Q: The target is a TusE/DsrC/DsvC family sulfur relay protein from Mailhella: MAEVSYEGKTFEVDEDGFLLRFDDWCPEWLDYVKESEGIAELSDDHKKVIDFLQDYYKKNGIAPMVRIMTKNTGYKLKDIYALFPSGPGKGACKMAGLPKPTGCV

The starting minibinder is: GGGGLSEEEREEELEDIIYELLFLINENYSSSAIRRKYERMIRAAGAKSPREAKRLLIKIIERLIRKAKSKILKARLRAVKRFIRRIEQ

A: Every structure here is computed, and every binding outcome is judged from those structures rather than measured.

Q: Would one expect changing binder Glu20 to Ile to weaken binding?

A: Yes, much weaker binding is predicted. Glu20, in the first helix, only grazes target Leu77, yet the mutant has no reliable docked position. So faint a contact does not explain the loss.

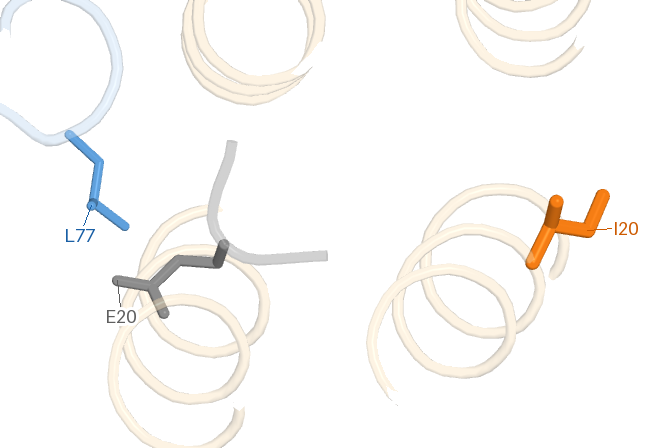
Glu20 to Ile near target Leu77, overlaid on the earlier pose, with the old side chain gray, the new one orange and target residues blue. Throughout, dashed lines are the polar contacts of just the one model drawn; the text follows the consensus of the predictions, so the two can differ.

Q: Is Ser70 to Met bad news for the binder?

A: Yes, very bad news in the prediction. Ser70, in a loop, rests against target Pro85, and with Met no convincing complex forms. The longer side chain may not fit so close to the proline ring.

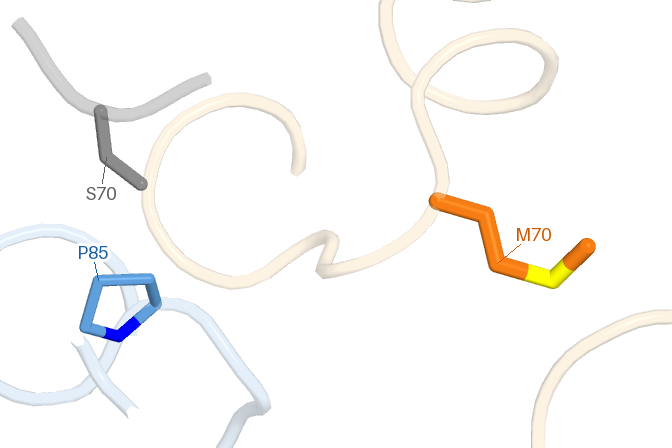
Ser70 to Met beside target Pro85, overlaid on the earlier pose.

Q: Does Asn26 to Asp weaken binding?

A: No, it is predicted to strengthen it. Asn26, in the first helix, hydrogen-bonds to target Tyr81, to the backbone of target Ser86 and, through its own backbone, to target Lys90. Asp keeps only the Tyr81 bond, and binder Glu12 loses its salt bridge to target Lys76. These losses do not explain a gain, though a negative charge may suit the nearby Lys90. This mutant becomes the parent sequence, on which further changes are made.

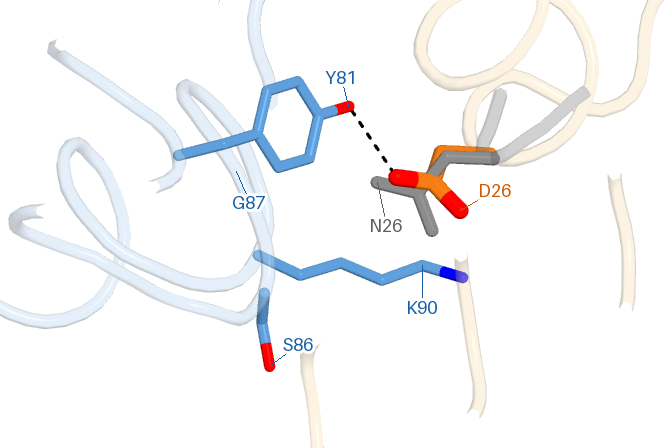
Asn26 to Asp with target Tyr81, Ser86, Gly87 and Lys90.

Q: Would Tyr19 to Phe, Leu22 to Met and Arg76 to Lys together hurt the binder's grip?

A: Yes, the modelled grip is far weaker. In the parent sequence, Tyr19 lies against target Leu77, Lys78 and Tyr81, Leu22 against Tyr81, and Arg76, in the fourth helix, against target Ser86. The mutant has no dependable pose, and no single change can be blamed.

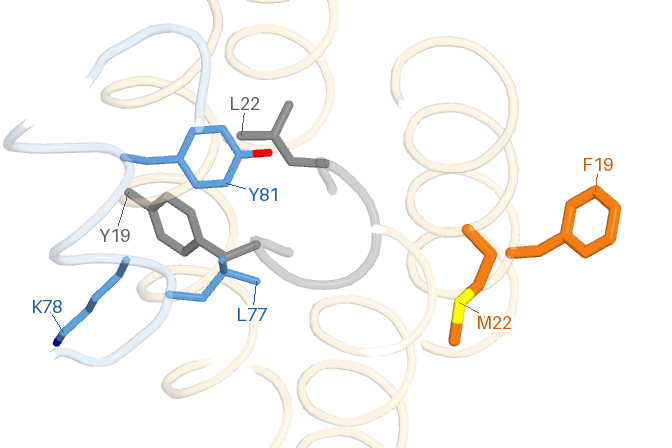
Tyr19 to Phe and Leu22 to Met with target Leu77, Lys78 and Tyr81, overlaid on the earlier pose.

Q: Would one expect the Glu27 to Gln mutant to bind less well?

A: No, comparable binding is expected. Glu27, in the first helix, brushes target Lys100 and Pro101, while Gln brushes Pro101 and Gly103. The charge seems to matter little at this edge, and the parent sequence stays.

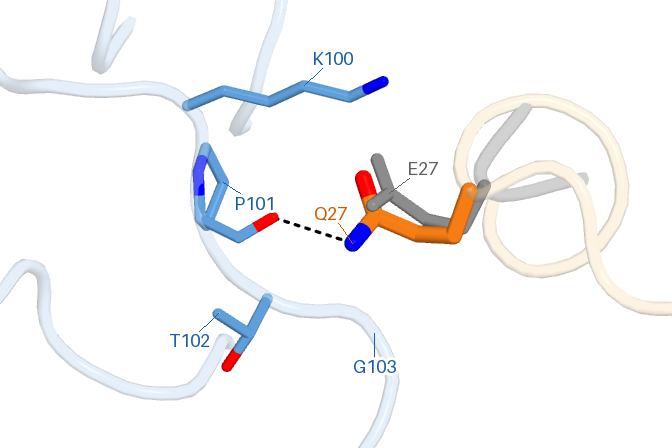
Glu27 to Gln with target Lys100, Pro101, Thr102 and Gly103.

Q: Is Leu22 to Met alone bad news?

A: Yes, predicted binding falls sharply. Leu22's contact with target Tyr81 gives way to an uncertain pose. Both side chains are hydrophobic, so the size of the drop is hard to explain.

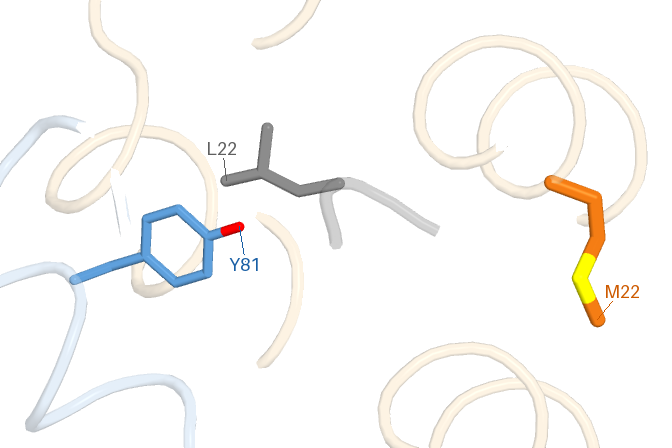
Leu22 to Met beside target Tyr81, overlaid on the earlier pose.

Q: Does Tyr19 to Ile weaken binding?

A: Yes, greatly, in the model. Ile still touches target Leu77, Lys78 and Tyr81, so the list of partners gives no reason. A short, branched side chain may cover that patch less well than a flat ring.

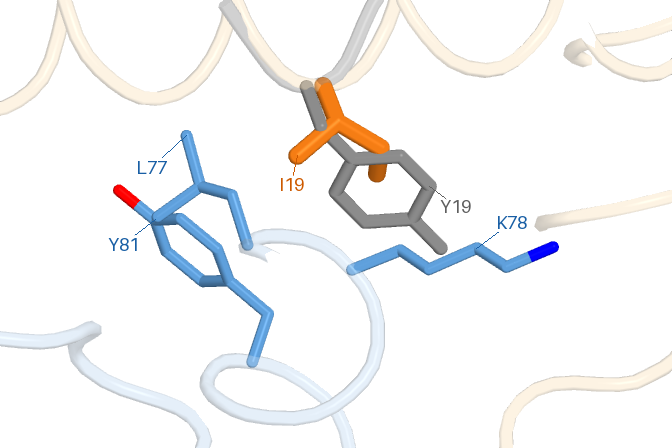
Tyr19 to Ile with target Leu77, Lys78 and Tyr81.

Q: Would combining Tyr19 to Phe, Glu27 to Gln and Arg76 to Lys hurt the grip?

A: Yes, a large loss is predicted. No trustworthy pose remains to preserve Tyr19's packing or Arg76's contact with target Ser86. Gln27 is harmless alone, which casts suspicion on the other changes or on the combination.

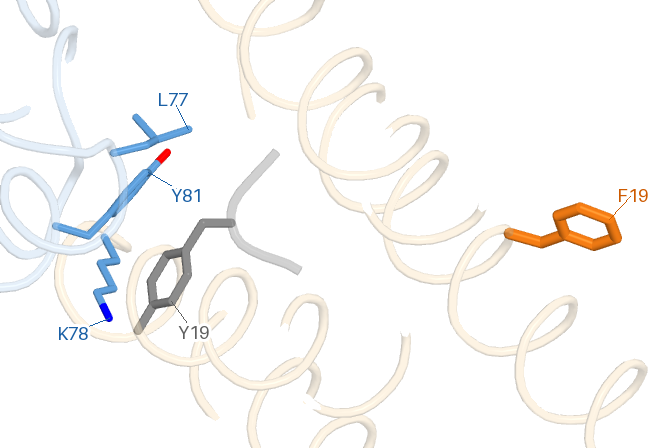
Tyr19 to Phe with target Leu77, Lys78 and Tyr81, overlaid on the earlier pose.

Q: Would one expect Leu22 to Gln to bind less well than the parent sequence?

A: Yes, far weaker binding is expected, and the docking becomes unreliable. A polar amide is probably a poor substitute for leucine against the ring of target Tyr81, though polarity cannot be the whole story, since Met also fares badly in this parent sequence.

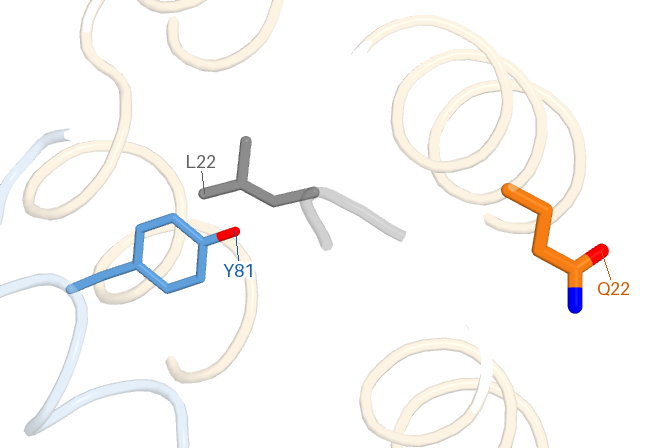
Leu22 to Gln beside target Tyr81, overlaid on the earlier pose.

Q: Is Asp16 to Trp bad news?

A: Yes, the computed loss is large. Asp16, in the first helix, forms a salt bridge with target Lys76, whereas Trp finds no lasting partner. Giving up that charge pair is the likely cost.

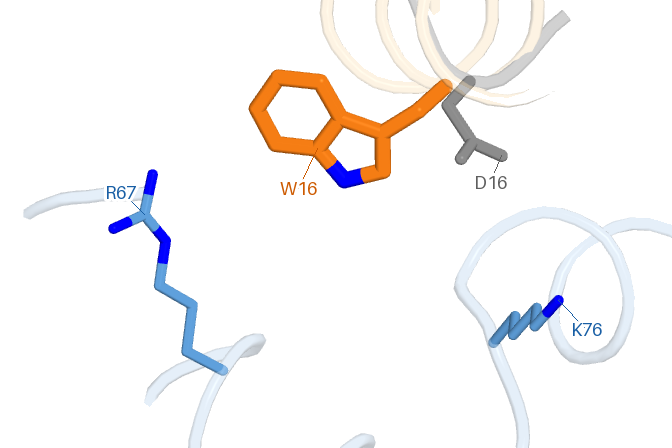
Asp16 to Trp with target Arg67 and Lys76.

Q: Does Tyr19 to Asp weaken binding?

A: Yes, severely, by prediction, and the binder no longer docks convincingly. Although target Lys78 is close, a small carboxylate presumably cannot replace a ring lying against Leu77 and Tyr81.

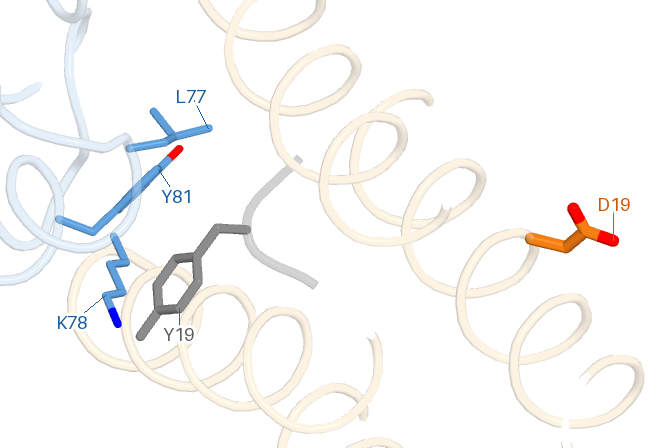
Tyr19 to Asp with target Leu77, Lys78 and Tyr81, overlaid on the earlier pose.

Q: Would Tyr29 to Val hurt the grip?

A: Yes, it is predicted to weaken it greatly. Tyr29, in the loop after the first helix, leans on target Cys104, and with Val the pose is uncertain. The lost contact could matter, but so could the effect of a branched side chain on the loop's shape.

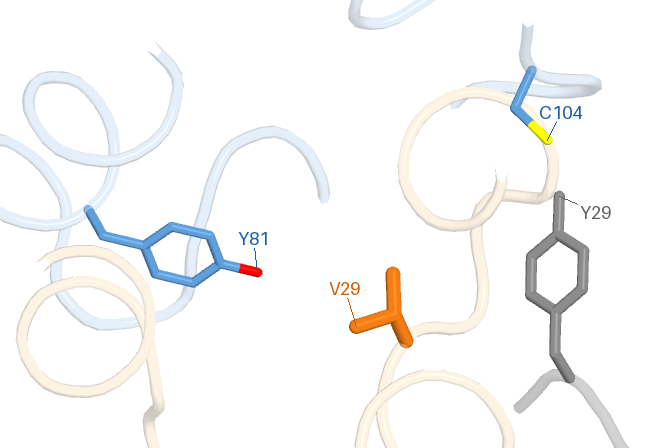
Tyr29 to Val with target Tyr81 and Cys104, overlaid on the earlier pose.

Q: Would one expect binder Arg76 to Lys, alone, to bind less well?

A: No, better binding is expected. Arg touches target Ser86, while Lys reaches both Ser86 and Tyr81, and binder Glu12 regains its salt bridge to the target's own Lys76. The slimmer side chain may settle more easily beside Tyr81. This mutant is the new parent sequence.

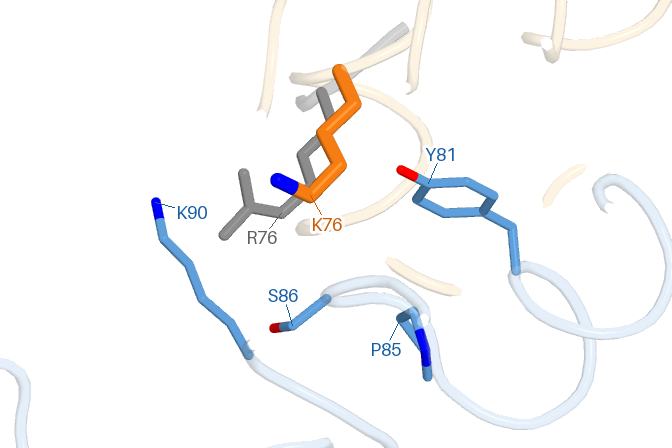
Arg76 to Lys with target Tyr81, Pro85, Ser86 and Lys90.

Q: Are Tyr19 to Phe, Leu22 to Met and Tyr29 to Met together bad news?

A: No, they are predicted to be good news, and all are carried forward. Phe19 keeps the contacts with target Leu77, Lys78 and Tyr81, Met22 stays against Tyr81, and binder Phe23 gains a backbone hydrogen bond to Tyr81. Met29 gives up Tyr29's contacts with target Cys104 and Val105 and forms no stable new ones.

Only Met29 separates this sequence from the earlier mutant with Phe19, Met22 and Lys76, which fares so poorly. It therefore matters in this combination, though its contacts do not show why.

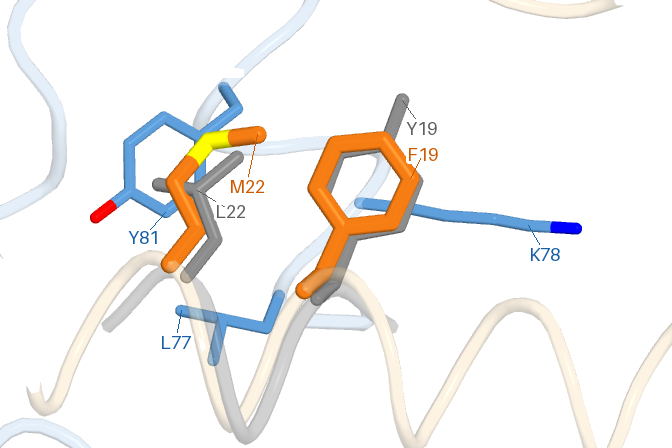
Tyr19 to Phe and Leu22 to Met with target Leu77, Lys78 and Tyr81.

Q: Does Met22 to Ile weaken binding?

A: No, predicted binding is about the same. Ile also sits against target Tyr81, although binder Phe23 loses its backbone hydrogen bond. Either hydrophobic side chain seems to serve in this setting, and the parent sequence keeps Met.

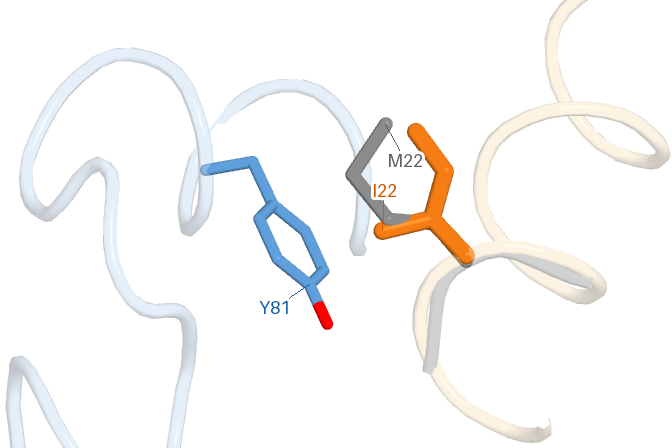
Met22 to Ile beside target Tyr81.

Q: Would Glu15 to Thr hurt the grip?

A: Yes, the predicted grip is far weaker. Glu15, in the first helix, forms a salt bridge with target Lys78, and the mutant has no credible pose. Short, neutral Thr probably lacks both the reach and the charge for that pairing.

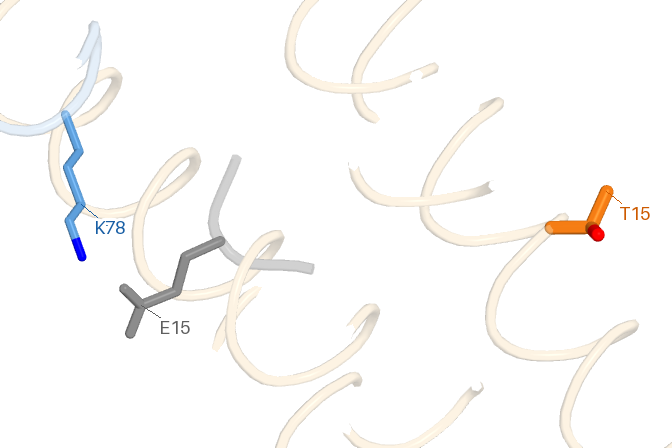
Glu15 to Thr beside target Lys78, overlaid on the earlier pose.

Q: Which design is best overall?

A: The one carrying Phe19, Met22, Asp26, Met29 and Lys76, which has a confidently modelled interface and far better predicted binding than the start: GGGGLSEEEREEELEDIIFELMFLIDENMSSSAIRRKYERMIRAAGAKSPREAKRLLIKIIERLIRKAKSKILKAKLRAVKRFIRRIEQ

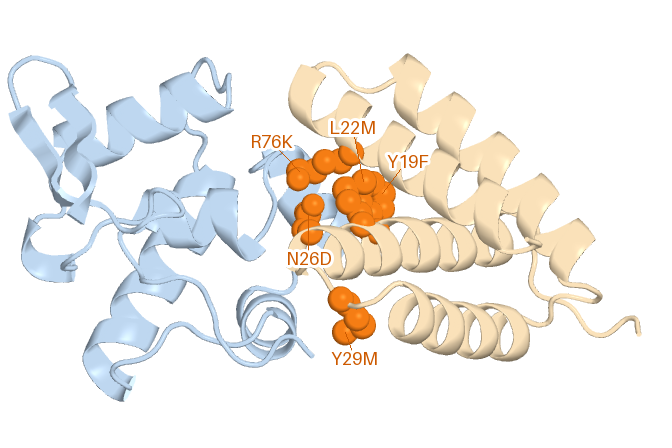
The final complex, with the target pale blue, the binder pale orange and side chains that differ from the start as orange spheres.

Q: What does this target want from a binder?

A: The predictions favor a hydrophobic patch around target Tyr81, flanked by acidic side chains. Binder Glu12 and Asp16 pair with target Lys76, and Glu15 with target Lys78. Position 19 favors an aromatic ring, position 22 a hydrophobic side chain, and position 26 Asp, hydrogen-bonded to Tyr81. Binder Phe23, never varied, lies against target Val66, Leu77, Pro88 and Cys104.

From the fourth helix, binder Leu73 and Lys76 also meet Tyr81, with Lys favored over Arg, while Ile72 and the small loop residue Ser70 cover target Pro85. Position 27 accepts Glu or Gln.

The predictions argue against removing the acids at 15, 16 or 20, adding bulk at 70, and using Ile or Asp at 19, Gln at 22 or Val at 29. Even conservative changes depend on context: Phe19 and Met22 are favored here only in the company of Met29.